# Editing a nanobody against a Brevibacillus YopX family protein

The target is a YopX family protein from Brevibacillus, possibly just one domain of it.

Target sequence: MREIKFRAWDKEDKYMLDWEMIKIDVEYSLNQLLEMNRFDIMQFTGLYDMYANEVYESDVVKGHYWNAKGRNRIIGVVQYRGNQIVIAGVKQYQGIFVPLDPLCKVIGNIHENPDLLGV

Starting nanobody (VHH): QVQLVESGGGSVQAGGSLRLSCAASGSTFSNLIFGWYRQAPGKQRELVAAITPSDRAFYADFVKGRFTISRDNAKNTVYLQMNSLKPEDTAVYYCKANLVGVPRYDDDANYWGQGTQVTVSS

The two are predicted to dock like this:
């Protein structure tokens, strides 16, 4: 059974609420968090990186792709594109979109680690 | 590095009160999200309460307004005031801290205390 869970970035207080905290939040329900401009909500992809860490939307990962030159590295943001979960390349990898691979490594996320995005 | 030391556990009769303390050292206290977790024998560890740097508190349903989490930035200490204790509250209670804005997955960004025993007799 696919696990459905979220995390929430609090844009006012600048910290990440994990799923355990969201589940017990007596102040805001999940529906309220989803509708409030204050929170950016990210869904668990159902996928794990090479160290068995959970991969969420908006995570920044080190991943891989293959072409005629062999195996290549990519650093990018985990996104949904249609029904696929992809790495959207950042910095020198901008414009590259590849499927999320199980040998990836989560290195941060766009909210806590904006410097990983290049600017 | 963050080091967490819990205290204040012990034995009480049902209906009694205890106050747990979690003293933090080794990092900036104001950048930490704190949580109290408990683990009873044969059960998984479960979140009891959490508090953010802005003093926003979170409570599990099973505490039903009996517990209060608070933080004292001057003493680098987080408290869990436990009132109206029940035998079901018997567990080892752990303090956990998370660094705000750390780019690491849970194992690198999470700090745990060694735990303090709470025993509630009927």
């Amino acid at each position: 059974m696919r696990e459905i869970k979220f995390r929430a970035w609090d844009k006012e207080d600048k910290y990440m609420l994990d799923w355990e905290m969201i589940k017990i939040d007596v102040e805001y329900s999940l529906n309220q968090l989803l509708e409030m401009n204050r929170f950016d909500i990210m869904q668990f992809t159902g996928l794990y990186d090479m160290y068995a860490n959970e991969v969420y939307e908006s995570d920044v990962v080190k991943g891989h792709y293959w072409n005629a030159k062999g195996r290549n590295r990519i650093i990018g943001v985990v996104q949904y594109r249609g029904n696929q979960i992809v790495i959207a390349g950042v910095k020198q990898y901008q414009g590259i979109f590849v499927p999320l691979d199980p040998l990836c490594k989560v290195i941060g996320n766009i909210h806590e680690n904006p410097d990983l995005l290049g600017v | 590095q963050v080091q967490l030391v819990e205290s204040g556990g012990g034995s009480v009769q049902a209906g009694g009160s205890l106050r747990l303390s979690c003293a933090a050292s080794g990092s900036t206290f104001s950048n930490l999200i704190f949580g109290w977790y408990r683990q009873a024998p044969g059960k998984q560890r479960e979140l009891v309460a959490a508090i953010t740097p802005s003093d926003r508190a979170f409570y599990a349903d099973f505490v039903k307004g009996r517990f209060t989490i608070s933080r004292d930035n001057a003493k680098n200490t987080v408290y869990l005031q436990m009132n109206s204790l029940k035998p079901e509250d018997t567990a080892v209670y752990y303090c956990k801290a998370n660094l705000v804005g750390v780019p690491r997955y849970d194992d690198d960004a999470n700090y745990w205390g060694q735990g303090t025993q709470v025993t509630v007799s009927s």

Numbering runs sequentially along each chain and follows no antibody scheme. All structures and binding effects here come from computation, not experiment.

The target's site includes a helical patch (Glu20, Met21, Ile24), nearby strand residues (Tyr15, Leu17) and an acidic loop (Asp25, Glu27). A second area lies around Asn53 and the strand from Val106 to Asn109. The starting nanobody covers the first area largely with CDR2 and framework Leu47, while CDR3 reaches the second.

Each variant is built on, and compared with, the best design so far, called the template.

## Variant 1

With R56L+F58Y in CDR2 and Y105V in CDR3, predicted binding is much weaker. In the template, Arg56 forms salt bridges with target Asp25 and Glu27, Phe58 rests on target Leu17, Met21, Ile24 and Asp25, and Tyr105 touches target Asn53. Leucine cannot pair with acids, tyrosine brings a hydroxyl to a greasy patch, and valine has little reach. The variant cannot be placed reliably, so these remain possible explanations.

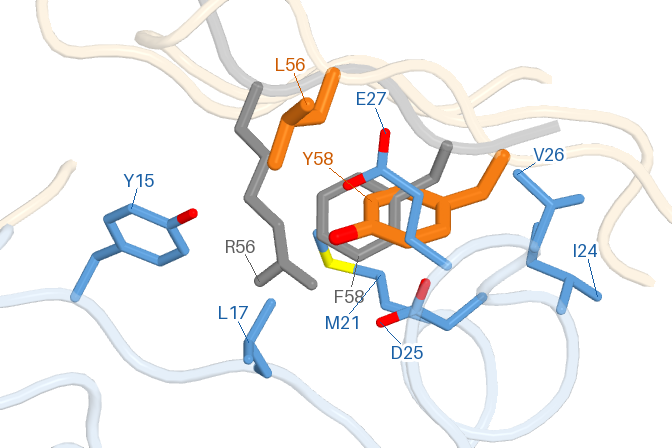
F58Y and R56L near target Leu17, Met21, Ile24, Asp25 and Glu27, with old side chains gray, new ones orange and target residues blue. These views use one predicted model apiece and draw its polar contacts as dashes; some don't hold up in repeat predictions, and the text doesn't count them.

## Variant 2

A57T in CDR2 and N98T+V102I in CDR3 give stronger predicted binding and a new template. Thr57 grazes target Val26, whereas alanine had no stable contact. Position 98 stays out of contact, and Ile102 only brushes target Glu112, as valine did.

The clearer gains are at unedited residues. Binder Ser54 now leans on target Asp13 and hydrogen-bonds to target Tyr15, and binder Tyr59 makes a backbone-to-backbone hydrogen bond with target Ile24. CDR2 may be better seated, though no single edit can take the credit.

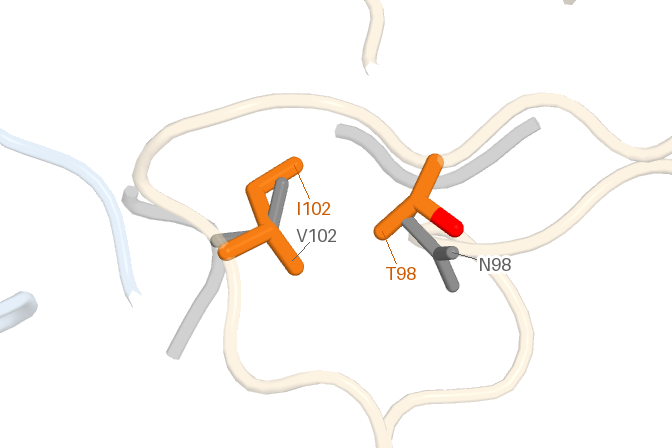
V102I and N98T, with no target residue near enough to be drawn.

## Variant 3

Predicted binding is stronger with F34V in CDR1 and D106Y in CDR3, and both are carried forward. Position 34 makes no lasting target contact either way. Binder Tyr106 lightly touches target Val106, where aspartate made no contact, and binder Tyr105 gains a hydrogen bond to target Asp59. Trading a charge for a ring may suit this hydrophobic strand, although F34V could also matter indirectly.

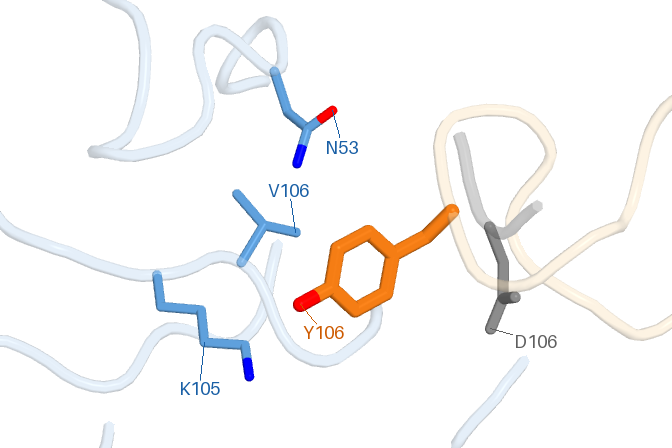
D106Y beside target Asn53, Lys105 and Val106.

## Variant 4

F58I in CDR2 and R104Q in CDR3 make predicted binding far weaker. Ile58 keeps target Met21, Ile24 and Asp25 but loses Leu17, probably because it spans less surface than a ring. Arg104, which forms a salt bridge with target Asp18 in this template, gives way to a glutamine hydrogen-bonded to the backbone of target Met16. Binder Ser54 also stops packing against target Asp13. The template stays.

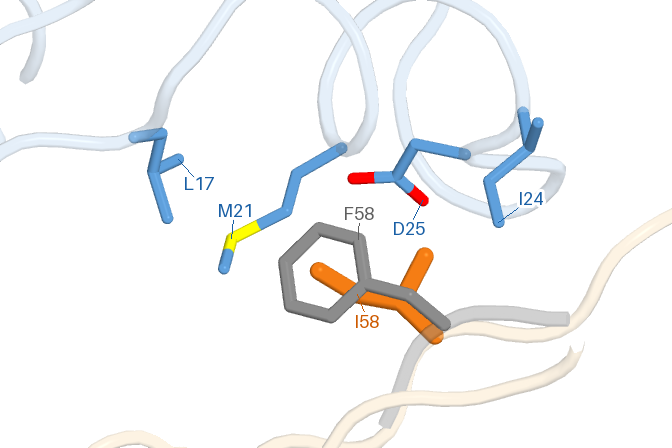
F58I among target Leu17, Met21, Ile24 and Asp25.

## Variant 5

For P53T+R56H+Y59N, all in CDR2, predicted binding is much weaker, and no dependable pose emerges. The template's Pro53 lies against target Tyr15, while Tyr59 lies against target Val26. Threonine lacks proline's rigidity and asparagine lacks tyrosine's broad surface. Histidine, short and mostly neutral, is also a doubtful substitute for Arg56 at target Asp25 and Glu27. Any of these could contribute.

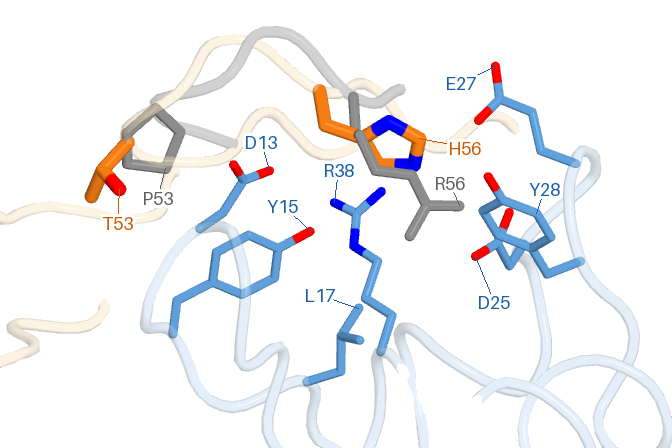
R56H and P53T near target Asp13, Tyr15, Asp25, Glu27 and Tyr28.

## Variant 6

V34F+T57A+Y106D restores a starting residue in each CDR, and predicted binding becomes far weaker. Position 34 remains out of contact. The light touches of Thr57 on target Val26 and Tyr106 on target Val106 disappear, as does a hydrogen bond from binder Tyr105 to the backbone of target Gly108. The three template residues seem to matter collectively, perhaps by positioning their neighbours.

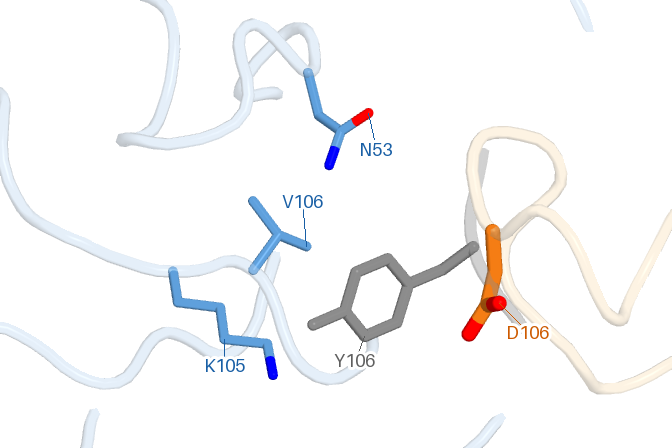
Y106D next to target Asn53, Lys105 and Val106.

## Variant 7

T28S in CDR1 and R104A+D108N in CDR3 yield stronger predicted binding, so this becomes the template. Binder positions 28 and 108 have no persistent contact before or after. Ala104 gives up the salt bridge to target Asp18, and binder Tyr105 loses its hydrogen bond to target Asp59. These losses do not explain the gain, but they suggest the bridge is dispensable.

In the new template, Tyr106 lies against target Ile107 and hydrogen-bonds to its backbone, so CDR3 may have settled differently.

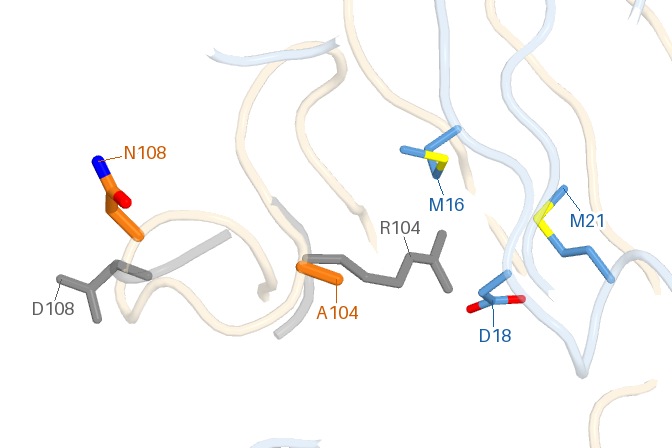
R104A and D108N, with target Met16, Asp18 and Met21.

## Variant 8

Combining S28T in CDR1 with T52V+F58M in CDR2 leaves predicted binding much weaker. Position 28 still makes no contact. Val52 touches target Tyr15 but lacks the hydroxyl that let threonine hydrogen-bond to it, and flexible Met58 misses target Leu17.

Binder Ser54 loses its packing with target Asp13 and its bond to Tyr15, and binder Tyr59 loses its backbone bond to target Ile24. CDR2 appears to loosen, despite added packing between binder Tyr105 and target Gly108.

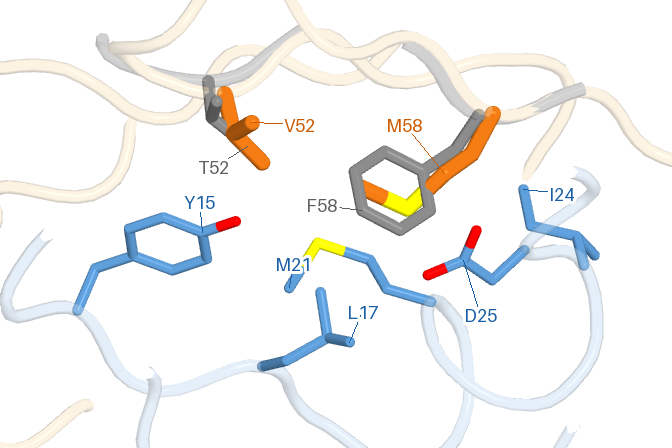
F58M and T52V facing target Tyr15, Leu17, Met21, Ile24 and Asp25.

## Variant 9

Predicted binding is far weaker for F58Y in CDR2 with Y105L+Y106L in CDR3. The template's Tyr105 contacts target Asn53 and Val106 and hydrogen-bonds to the Gly108 backbone, while Tyr106 holds target Ile107. Leucines offer neither rings nor hydroxyls there. With the pose uncertain and Phe58 also changed, the cause cannot be pinned down.

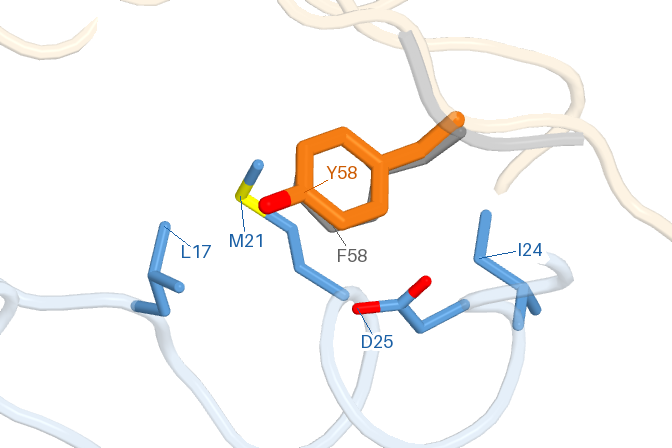
F58Y alongside target Leu17, Met21, Ile24 and Asp25.

## Variant 10

V34I+T52V+Y106D, one edit per CDR, gives weaker predicted binding. Ile34, like valine, stays clear of the target. Val52 again keeps its packing with target Tyr15 without the hydrogen bond, and Asp106 loses both the packing and the backbone bond at target Ile107. The drop is smaller than in variant 8, suggesting that T52V alone does not account for that result.

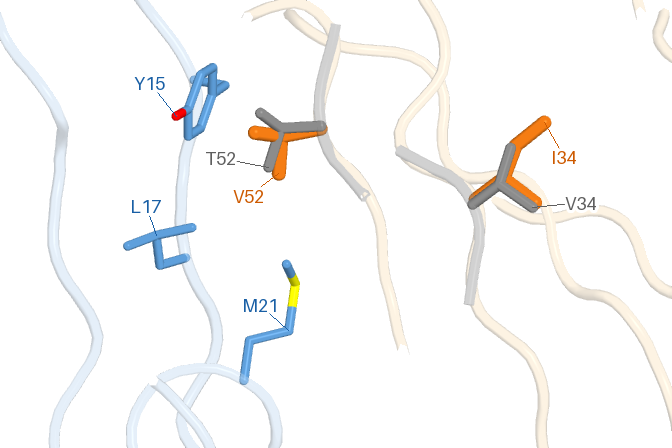
T52V and V34I, with target Tyr15, Leu17 and Met21.

## Variant 11

With S54V in CDR2 and Y106L in CDR3, predicted binding is much weaker. Serine hydrogen-bonds to target Asp13 and Tyr15, but valine only skims them, as might be expected without a hydroxyl. Leu106 loses target Ile107, so hydrophobicity alone seems insufficient there.

Elsewhere, binder Thr52 loses its bond to target Tyr15, binder Tyr59 releases target Ile24 and Val26, and binder Arg56 sits near the like-charged target Arg38.

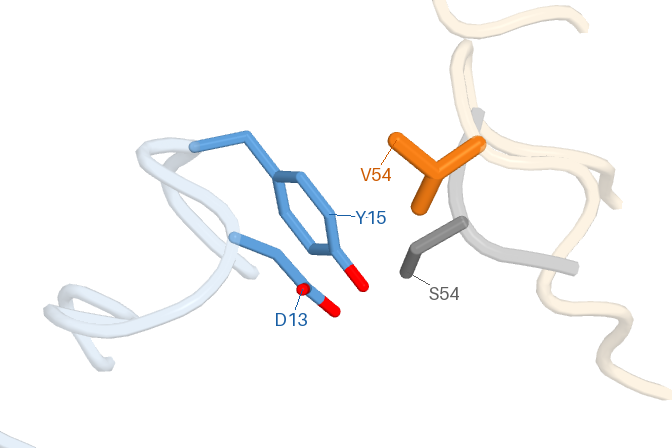
S54V beside target Asp13 and Tyr15.

## Variant 12

I33V in CDR1 plus V100I+G101Y in CDR3 makes predicted binding far weaker. Val33 retains isoleucine's contacts with target Tyr15 and Met21. Position 100 leaves target Tyr15 for Glu112 and a backbone hydrogen bond to Asn113, while Tyr101 loses glycine's slight contact with Glu112.

Binder Thr52 and Ser54 both lose their bonds to target Tyr15, and Ser54 no longer nestles against target Asp13. The bulkier CDR3 residues may redirect the loop and unsettle the cluster around Tyr15.

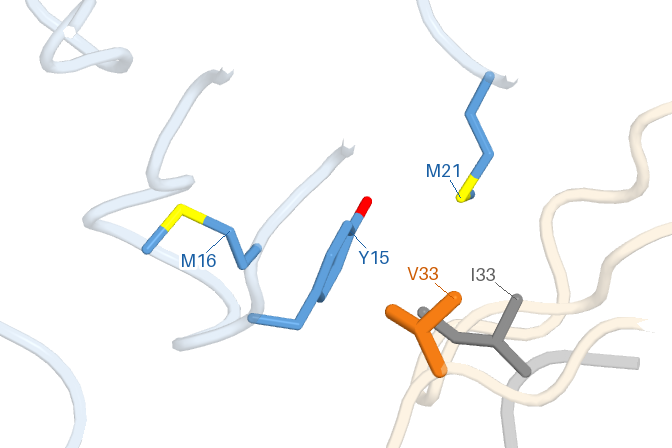
I33V near target Tyr15, Met16 and Met21.

## Variant 13

Predicted binding is much weaker after L32N in CDR1 and A104G+Y106D in CDR3. Positions 32 and 104 have no regular target contact in either form, while Asp106 again forfeits target Ile107. Binder Phe58 also loses target Leu17, and binder Tyr59 loses target Ile24 and Val26. Added flexibility from glycine or altered CDR1 packing might explain these distant effects.

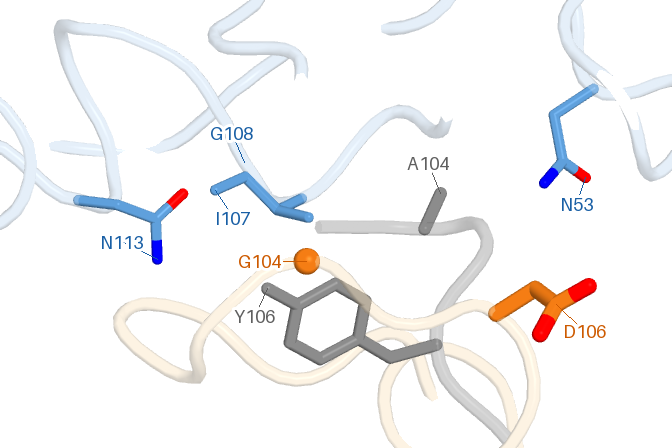
Y106D and A104G near target Asn53, Ile107, Gly108 and Asn113.

## Variant 14

R56N+Y59F in CDR2 and Y106W in CDR3 lead to far weaker predicted binding. Asn56 hydrogen-bonds to target Tyr15 but gives up arginine's salt bridges and its packing with target Glu27 and Tyr28. Phe59 only brushes target Ile24 and Val26. The bond it loses involves the backbone, which points to a shift in position. Trp106 merely grazes target Ile107 and Asn113, so a larger ring does not reproduce tyrosine's fit.

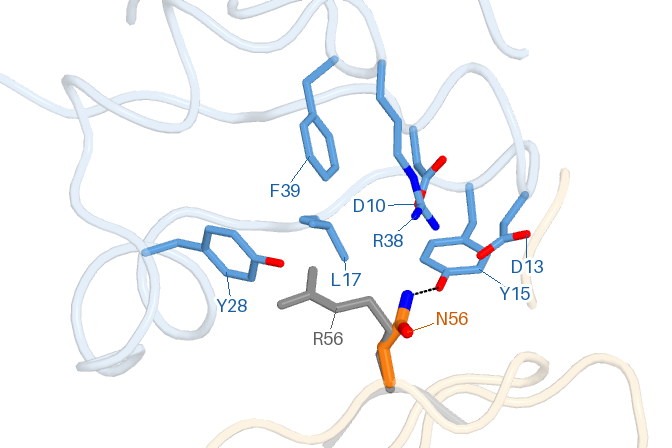
R56N with target Asp13, Tyr15, Tyr28 and Arg38.

## Variant 15

T57S+F58L, two conservative CDR2 edits, leave predicted binding much weaker. Ser57 lacks threonine's methyl group and loses the light contact with target Val26. Leu58, like isoleucine and methionine before it, misses target Leu17 while keeping the other partners. Neighbouring Tyr59 loses target Ile24 and Val26, suggesting that this stretch depends on a close fit.

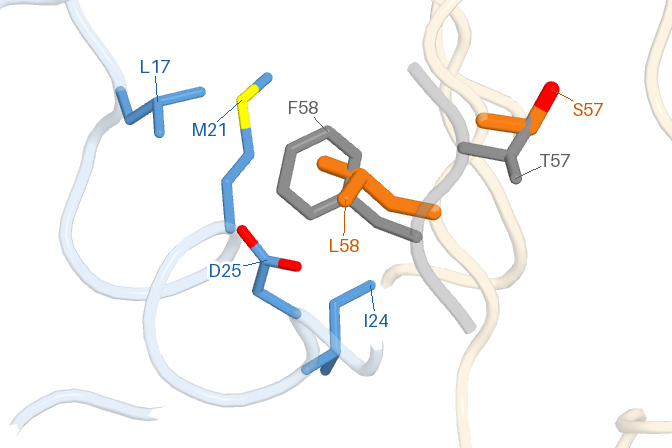
F58L and T57S by target Leu17, Met21, Ile24 and Asp25.

## Variant 16

For F58Y in CDR2 and Y106R in CDR3, predicted binding is far weaker. Arg106 preserves the packing and backbone bond at target Ile107, whereas Tyr58 loses target Leu17 despite keeping a ring. Binder Arg56 loses its bridge to target Asp25 and its packing with Glu27 and Tyr28, and comes close to target Arg38. The added hydroxyl may displace CDR2, though the two edits are not tested separately.

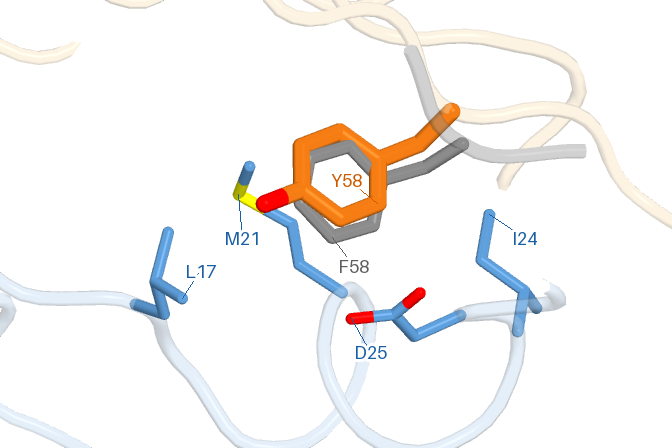
F58Y with target Leu17, Met21, Ile24 and Asp25.

## Variant 17

F58V in CDR2 with P103S+Y105F in CDR3 gives much weaker predicted binding and no trustworthy pose. Valine is probably too small to cover Phe58's patch. Serine removes the rigid proline that rests against target Glu112 and Asn113, and phenylalanine lacks the hydroxyl that likely bonds Tyr105 to the backbone of target Gly108. The template is unchanged.

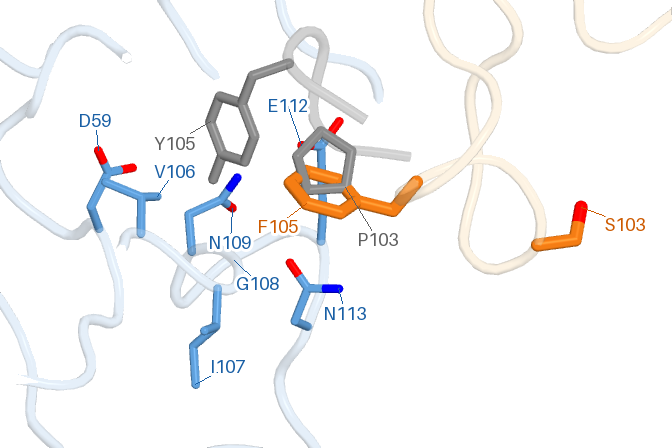
Y105F and P103S laid onto the template's pose, near target Val106, Gly108, Glu112 and Asn113.

## What the target wants from a binder

The best design is variant 7, carrying T28S+F34V+A57T+N98T+V102I+R104A+D106Y+D108N. Its predicted binding is much stronger than the starting nanobody's, and its interface is modelled with confidence.

Final sequence: QVQLVESGGGSVQAGGSLRLSCAASGSSFSNLIVGWYRQAPGKQRELVAAITPSDRTFYADFVKGRFTISRDNAKNTVYLQMNSLKPEDTAVYYCKATLVGIPAYYDNANYWGQGTQVTVSS

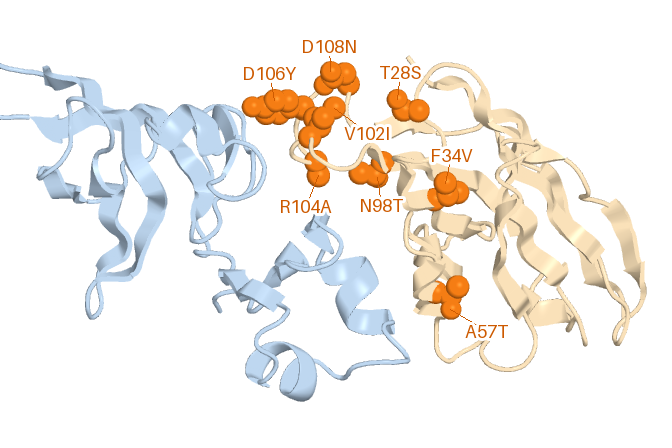
The final complex, with the target pale blue, the binder pale orange and side chains that differ from the start as orange spheres.

Every variant combines edits, so preferences at single positions are inferences. The predictions favor hydrophobic cover for target Met21 and Ile24, supplied by binder Ile33, Leu47 and Phe58. Phenylalanine looks especially well suited to position 58: every variant replacing it has much weaker predicted binding, and no replacement with a reliable pose contacts target Leu17.

Around target Tyr15 and Asp13, they favor small hydroxyl side chains at binder 52 and 54, with Pro53 and Val100 packing against Tyr15. Target Asp25 and Glu27 suit a long, positive side chain, Arg56. Thr57 and Tyr59 go with a snug fit at target Ile24 and Val26.

In CDR3, the predictions favor Pro103 against target Glu112 and Asn113, and tyrosines at 105 and 106 that combine packing with hydrogen bonds to the target strand's backbone. Alanine serves at binder 104, without a salt bridge.

They argue against neutralizing position 56, stripping the hydroxyls at 52 and 54, adding bulk at 100 and 101 together, or putting aspartate or leucine at 106. Even conservative edits call for caution, because the losses often appear at residues that were never changed.